The target was a response regulator receiver protein from Anaerolinea, possibly a single domain of it. Its site combined a largely hydrophobic helix face with neighboring loops that offered prolines, charged side chains and exposed backbone.

Target sequence: MMKIMLVDDDRTMQAILKTLLEMDKHQVVLWDGTSESDIFAQIVQEMPDLILLDYYLRDRNGIEIVKQLRQEPQTSHIRVIMTSGQYLRDECLEAGADAFLLKPYMPDELLRLLHQVQQNG

The starting design, a 72-residue minibinder: MKKRKRELRKLLELFWNHQMKQFREEVEEAEEEAKKDGGEDEEELEKLEKMKEHYEVMNKKFKKVLDKLDED

Folding the sequences together gives this model.
């Protein structure tokens, strides 16, 4: 059981993922989608065990969020899985993400990856 | 419980159908961009083909998941 924060501006995907992850006994928190500049503040407020982070967030990419998380001592250990429709695995891992999922992906792939990230820390 | 399996199946279909819709829109936009300048960027066309190939592989896998869920 983990506290998972979904950071994705696709509200339909967020709703579906929340239901799927809750069925697998996780606690889910959604990015509230307010100010883009406040996403780091919400992460610090929630202190999730893991963030499922979309690469594209409006006019910026999620790599900036990962780099900021890794630079700050209070968030440097939060686990991050990044997702994208483009082949960006190496870029995401180099920025500090723990794993990458290429869209479209299977629910099994997500659930297995969550388990692996929890184990490997 | 069979009701719980039907709810899971509907959720998986929503999950997949939503990703398919987004992917189709991305492919359509990429194809339109390739046409606009009259020249073809071969790297962009190859990237588009890999995206389509990934989608087809995953779509087959998803159908197998649904079939297996229906069997039980």
């Amino acid at each position: 059981m983990m506290k998972i924060m979904l950071v994705d501006d696709d509200r339909t995907m967020q709703a579906i993922l929340k239901t799927l992850l809750e069925m697998d006994k996780h606690q889910v928190v959604l990015w509230d989608g307010t100010s883009e500049s406040d996403i780091f503040a919400q992460i610090v407020q929630e202190m999730p065990d893991l963030i499922l982070l979309d690469y594209y967030l409006r006019d910026r990419n999620g790599i900036e969020i990962v780099k900021q998380l890794r630079q700050e001592p209070q968030t440097s250990h939060i686990r991050v899985i990044m997702t994208s429709g483009q082949y960006l695995r190496d870029e995401c891992l180099e920025a500090g993400a723990d794993a990458f999922l290429l869209k479209p992906y299977m629910p099994d792939e997500l659930l297995r990856l969550l388990h692996q990230v929890q184990q490997n820390g | 419980m069979k009701k719980r399996k039907r709810e899971l199946r509907k959720l998986l279909e929503l999950f997949w159908n939503h990703q398919m819709k987004q992917f189709r829109e991305e492919v359509e936009e990429a194809e339109e961009e390739a046409k606009k300048d009259g020249g073809e960027d071969e790297e962009e066309l190859e990237k588009l083909e890999k995206m389509k190939e990934h989608y087809e592989v995953m779509n087959k896998k998803f159908k197998k998941v649904l079939d297996k869920l229906d069997e039980d």

All structures and binding effects described here were predicted by computation, not measured in a laboratory. Initially, the binder's first helix lay against the target's Met13, Ile16 and Leu20, and both binder helices met the target's stretch from Pro104 to Pro107.

The first mutant changed phenylalanine 15 to tyrosine and phenylalanine 62 to glycine, and was a poorer predicted binder than the starting design. Tyr15 kept the old packing and added a hydrogen bond to the target's Tyr105 backbone, but Gly62 hardly reached the target's Met106. Lost packing and glycine's tendency to loosen helices may have outweighed the new bond.

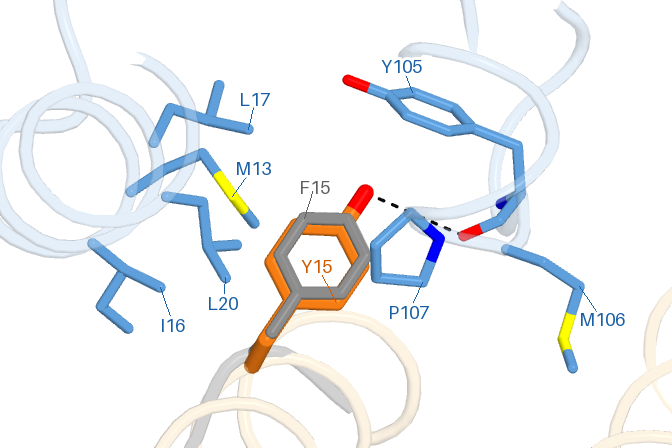
Phenylalanine 15 to tyrosine near the target's Ile16 and Tyr105, with the old side chain gray, the new one orange and target residues blue. Dashes in these pictures mark polar contacts in a single prediction; the discussion ignores those that don't recur across predictions.

Changing leucine 11 to phenylalanine and phenylalanine 15 to tyrosine was predicted to boost binding, and this mutant became the running best. Phe11 covered the target's Ile16, Thr19 and Leu20 as leucine had, but with a broader surface. Tyr15 again bonded to the target's Tyr105 backbone, this time with the binder's Phe62 intact. Either change could have supplied the gain.

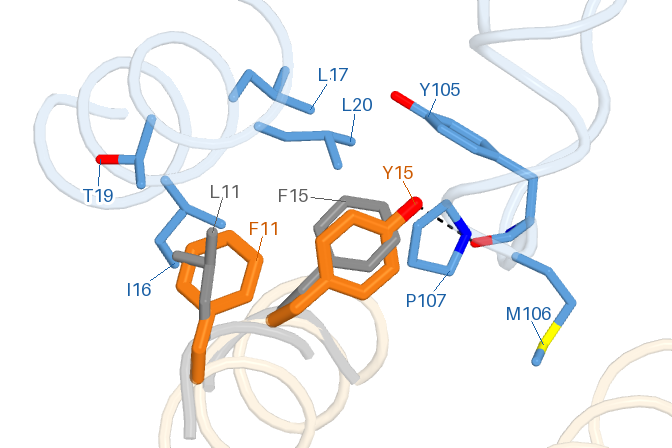
Leucine 11 to phenylalanine and phenylalanine 15 to tyrosine, beside the target's Ile16, Leu20 and Tyr105.

Phenylalanine 23 to alanine, glutamate 29 to arginine and methionine 58 to glutamine were together predicted to be advantageous, and all were carried forward. Gln58 stayed against the target's Pro104, exchanging contact with Met106 for hydrogen bonds to the Pro104 backbone and Glu109. Arg29 settled against the target's Tyr56, and position 23 shifted from the target's Pro104 to Lys103. The amide's bonds plausibly helped, though no change was tested alone.

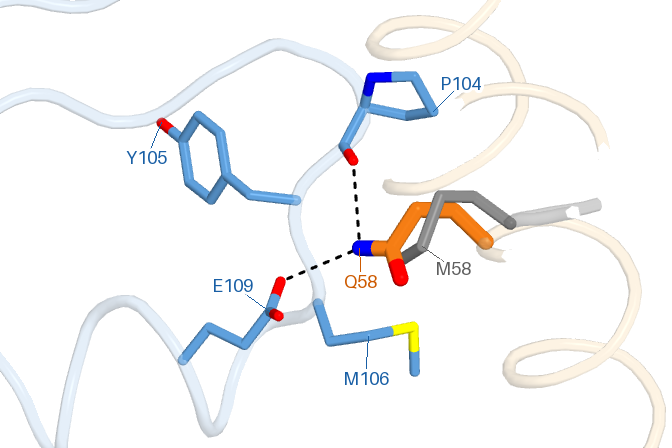
Methionine 58 to glutamine, with the target's Pro104, Met106 and Glu109.

A mutant changing leucine 14 to phenylalanine and glutamate 26 to lysine was predicted to bind more weakly than the running best. Glu26 had formed a salt bridge with the target's Lys103 and a hydrogen bond to its Gly85 backbone. Lysine lost both, along with packing against the target's Tyr56, which probably cost more than Phe14 gained by reaching the target's Thr12.

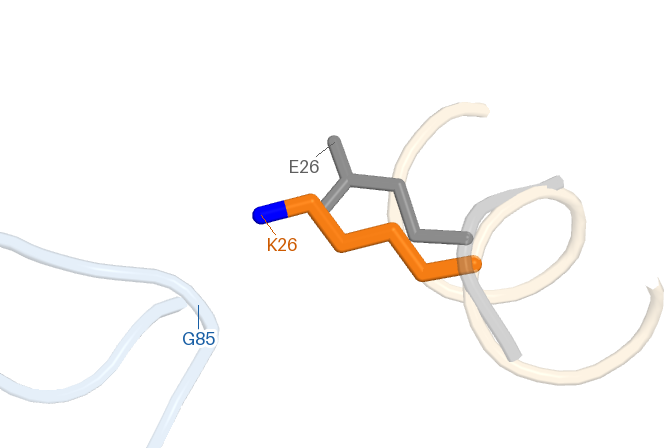
Glutamate 26 to lysine near the target's Gly85, with the old binder laid onto the new pose.

Phenylalanine 11 to alanine with phenylalanine 62 to tyrosine was predicted to diminish binding. Alanine was too short to cover the target's Ile16, Thr19 and Leu20, and the more polar Tyr62 only grazed the target's Met106. Hydrophobic contact thus thinned on both binder helices.

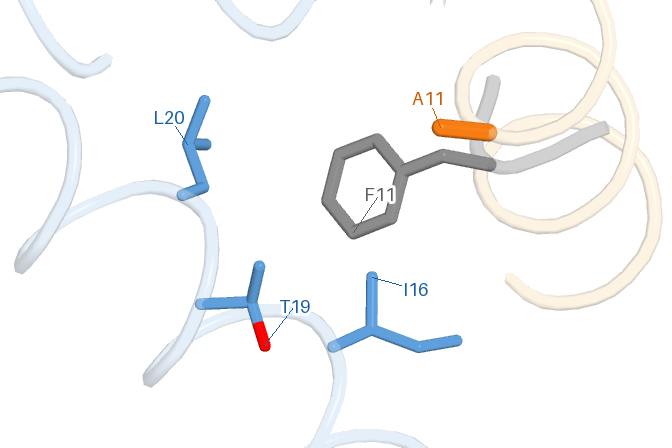
Phenylalanine 11 to alanine, facing the target's Ile16, Thr19 and Leu20.

The next mutant changed phenylalanine 11 to tryptophan, tyrosine 15 to valine and methionine 20 to tryptophan, and was a far poorer predicted binder. Val15 touched only the target's Ile16, giving up tyrosine's backbone bond and its packing from Tyr105 to Pro107. Trp11 lost the target's Thr19, and Trp20 left the target's Pro104. A short, branched residue at position 15 seemed unable to span the target's helix and loop.

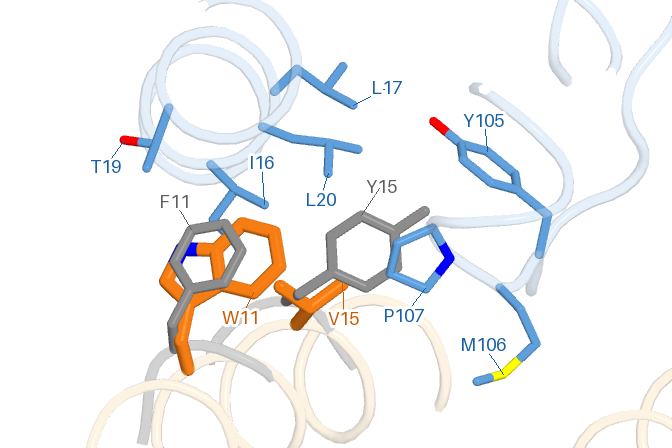
Tyrosine 15 to valine and phenylalanine 11 to tryptophan, with the target's Ile16, Leu20 and Tyr105.

Pairing phenylalanine 11 to tryptophan with glutamate 26 to tyrosine was predicted to be damaging. Trp11 traded the target's Thr19 for Pro107. Tyr26 still lay against the target's Tyr56 and Gly85 and added Gln86, but lacked glutamate's salt bridge and backbone bond, suggesting that packing could not replace those polar links.

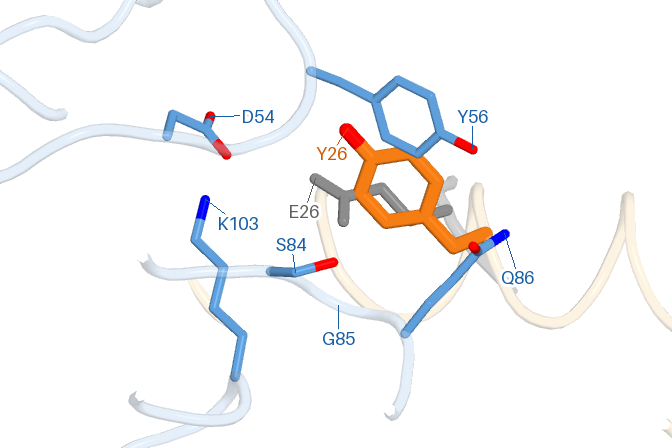
Glutamate 26 to tyrosine among the target's Tyr56, Gly85, Gln86 and Lys103.

With glutamine 19 to methionine, methionine 51 to glutamine and tyrosine 55 to valine, the design was predicted to bind more tightly and became the running best. Met19 gave up a hydrogen bond to the target's Tyr105 backbone but added Lys103 to its packing against Met13, Pro104 and Tyr105. Gln51 gained a bond to the target's Tyr87 backbone, while Val55 remained on the target's Pro104. Methionine may have suited its largely nonpolar surroundings, and glutamine the exposed loop backbone.

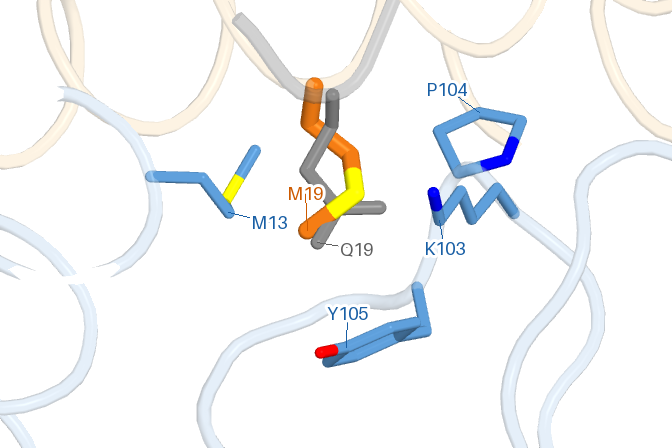
Glutamine 19 to methionine, with the target's Met13, Lys103, Pro104 and Tyr105.

Lysine 3 to glutamate, valine 27 to isoleucine and glutamate 28 to lysine were predicted to be tolerated, without a gain, and were not kept. None of these positions had held steady contact with the target, and afterward Ile27 merely brushed the target's Gly85.

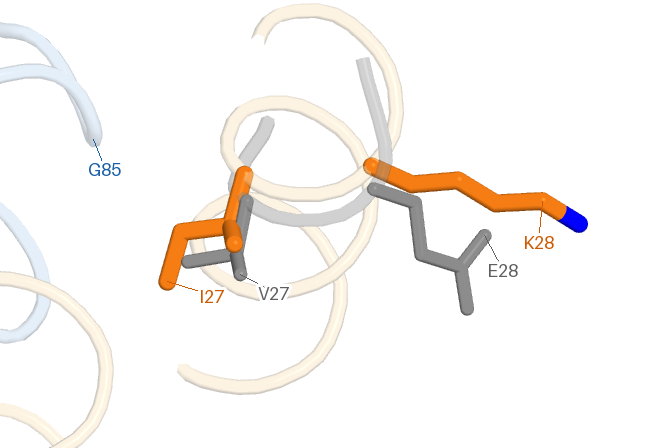
Valine 27 to isoleucine and glutamate 28 to lysine, with the target's Gly85.

Tyrosine 15 to isoleucine, alanine 30 to methionine and phenylalanine 62 to alanine were predicted to diminish binding sharply. Ile15 retained the target's Ile16 and Pro107 but lost Met106 and the Tyr105 backbone bond. Met30 and Ala62 kept their respective target partners, Gln86 and Met106. Losing tyrosine was a likely cause, although the smaller surface at position 62 could have contributed.

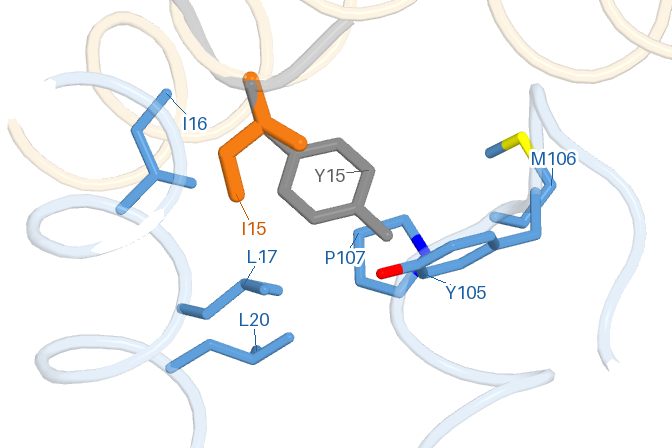
Tyrosine 15 to isoleucine, beside the target's Ile16, Tyr105 and Pro107.

Another mutant combined glutamine 22 to phenylalanine, lysine 47 to leucine and phenylalanine 62 to arginine, and was predicted to bind much more weakly. Phe22 rested against the target's Lys103 but could not reproduce glutamine's hydrogen bonds to Asp10 and Lys103. Leu47 forfeited a salt bridge to the target's Glu91, and Arg62 scarcely met the target's Met106. A new salt bridge from the binder's Lys61 to the target's Glu109 evidently did not compensate.

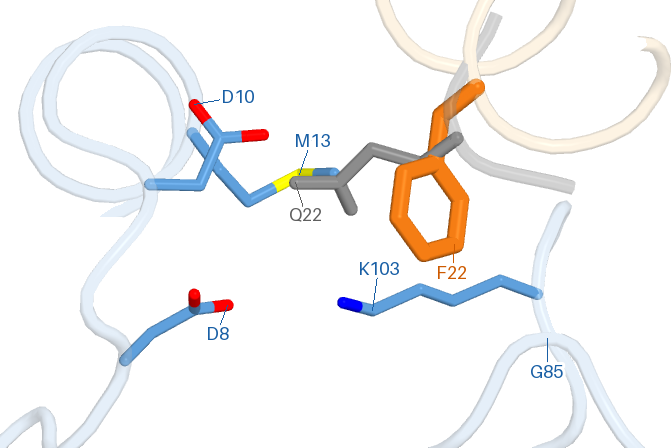
Glutamine 22 to phenylalanine near the target's Asp10, Met13 and Lys103.

Changing glutamine 58 to asparagine and phenylalanine 62 to leucine gave a poorer predicted binder. Asn58 preserved glutamine's hydrogen bonds but no longer packed against the target's Pro104. Leu62 still touched the target's Met106, though the binder's Tyr15 and Val65 ceased to. Side-chain size appeared to matter here even when the chemistry was similar.

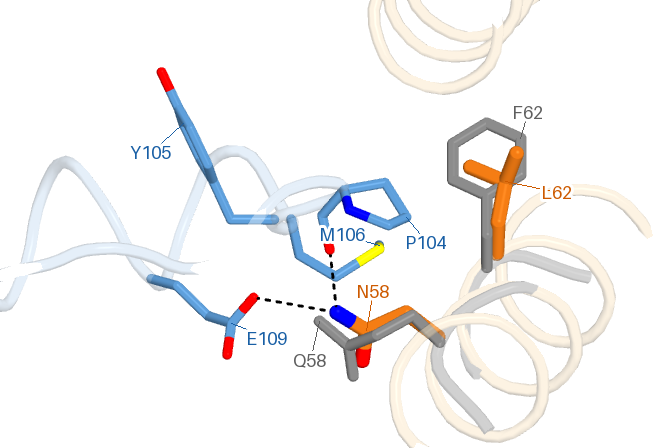
Glutamine 58 to asparagine and phenylalanine 62 to leucine, with the target's Pro104, Met106 and Glu109.

Lysine 35 to valine and lysine 36 to alanine left predicted binding about the same, so the running best stood. Neither first-helix position engaged the target before or after.

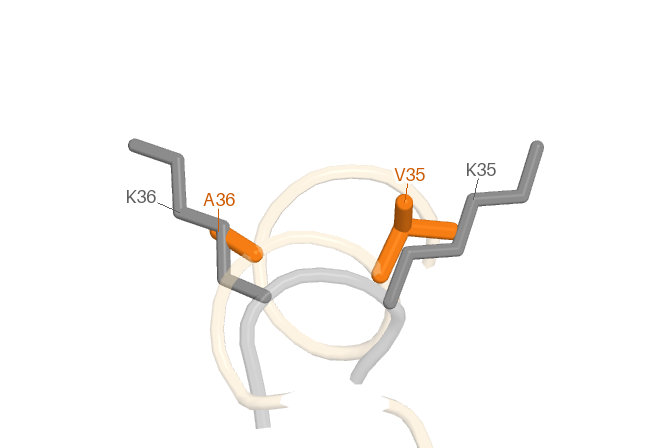
Lysine 35 to valine and lysine 36 to alanine, with no target residue close enough to be drawn.

Methionine 20 to glutamine with histidine 54 to asparagine was predicted to be neutral and was not adopted. Gln20 largely withdrew from the target's Pro104, and Asn54 lost histidine's bonds to the target's backbone at Leu102 and Pro104. The binder's Gln51 may have compensated by reaching the target's Leu102 and bonding to its Lys103 backbone.

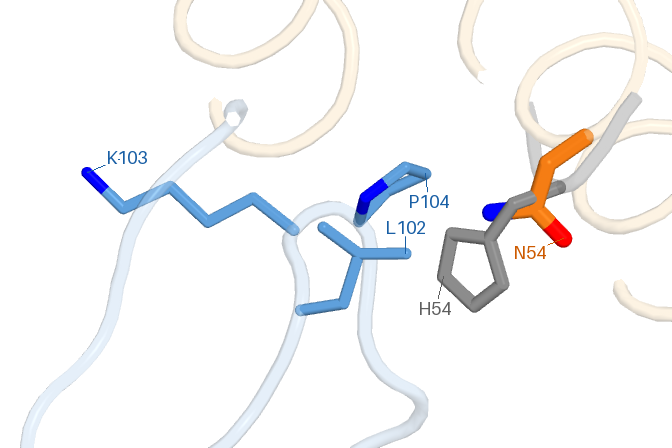
Histidine 54 to asparagine, beside the target's Leu102, Lys103 and Pro104.

Leucine 14 to alanine and glutamate 32 to asparagine were predicted to be tolerated, leaving the running best in place. Ala14 gave up most of leucine's contact with the target's Ile16, which the binder's Phe11, Tyr15 and His18 also covered. Position 32 made no steady contact in either form.

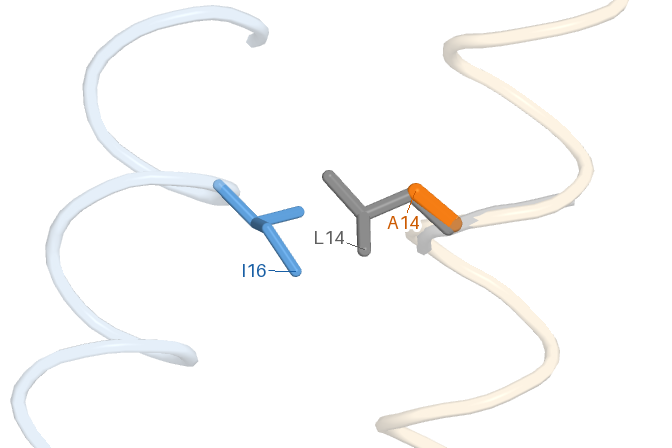
Leucine 14 to alanine, next to the target's Ile16.

Tyrosine 15 to isoleucine, arginine 29 to tryptophan and histidine 54 to methionine were predicted to be severely damaging. Ile15 again lacked the bond to the target's Tyr105 backbone, Trp29 left the target's Tyr56, and Met54 lost histidine's backbone bonds. Since losing those histidine bonds had been tolerated earlier, the other changes were likelier causes, especially the loss of tyrosine.

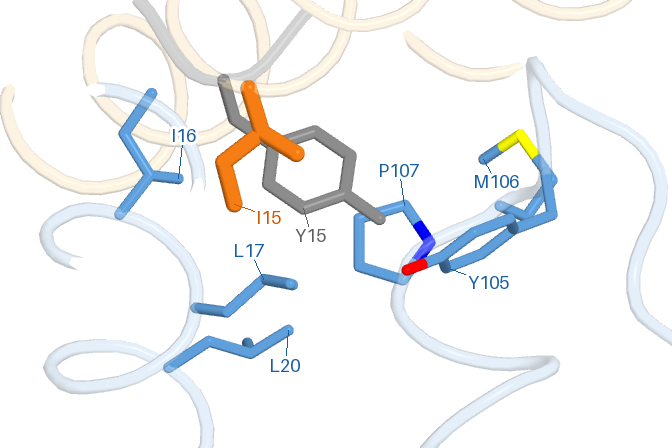
Tyrosine 15 to isoleucine, with the target's Ile16, Leu20, Tyr105 and Pro107.

The best design overall was the mutant that introduced Met19, Gln51 and Val55, on top of Phe11, Tyr15, Ala23, Arg29 and Gln58. It was a far better predicted binder than the start, with a confidently modelled interface.

Final sequence: MKKRKRELRKFLELYWNHMMKQAREEVERAEEEAKKDGGEDEEELEKLEKQKEHVEVQNKKFKKVLDKLDED

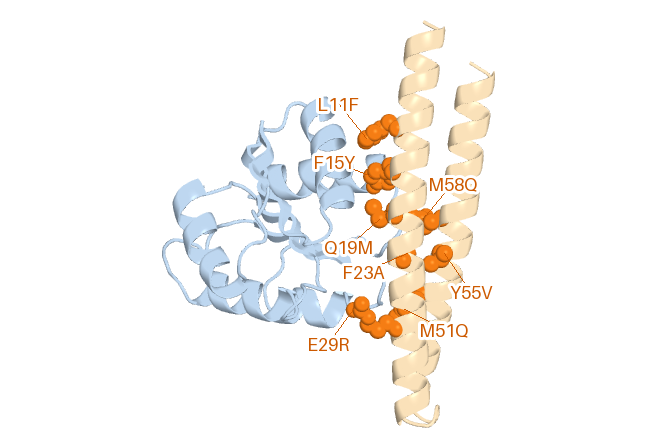
The final complex, with the target pale blue, the binder pale orange and side chains that differ from the start as orange spheres.

On the binder's first helix, the predictions favored Tyr15, which spanned the target's helix and loop while bonding to the Tyr105 backbone, flanked by hydrophobic Phe11 and Met19. Further along they favored polar partners: Gln22 for the target's Asp10 and Lys103, and acidic Glu26 for the target's Lys103 and Gly85 backbone. On the second helix, they favored glutamines at 51 and 58 that reached target backbone, and Phe62 against the target's Met106. These preferences were inferred from changes made in combination.

Predicted binding suffered in mutants with a branched aliphatic residue at binder position 15, alanine or tryptophan at 11, phenylalanine at 22, lysine or tyrosine at 26, a shorter amide at 58, or any tested replacement of Phe62. Positions 14, 20 and 54 allowed some variation, and changes away from the interface brought no predicted benefit.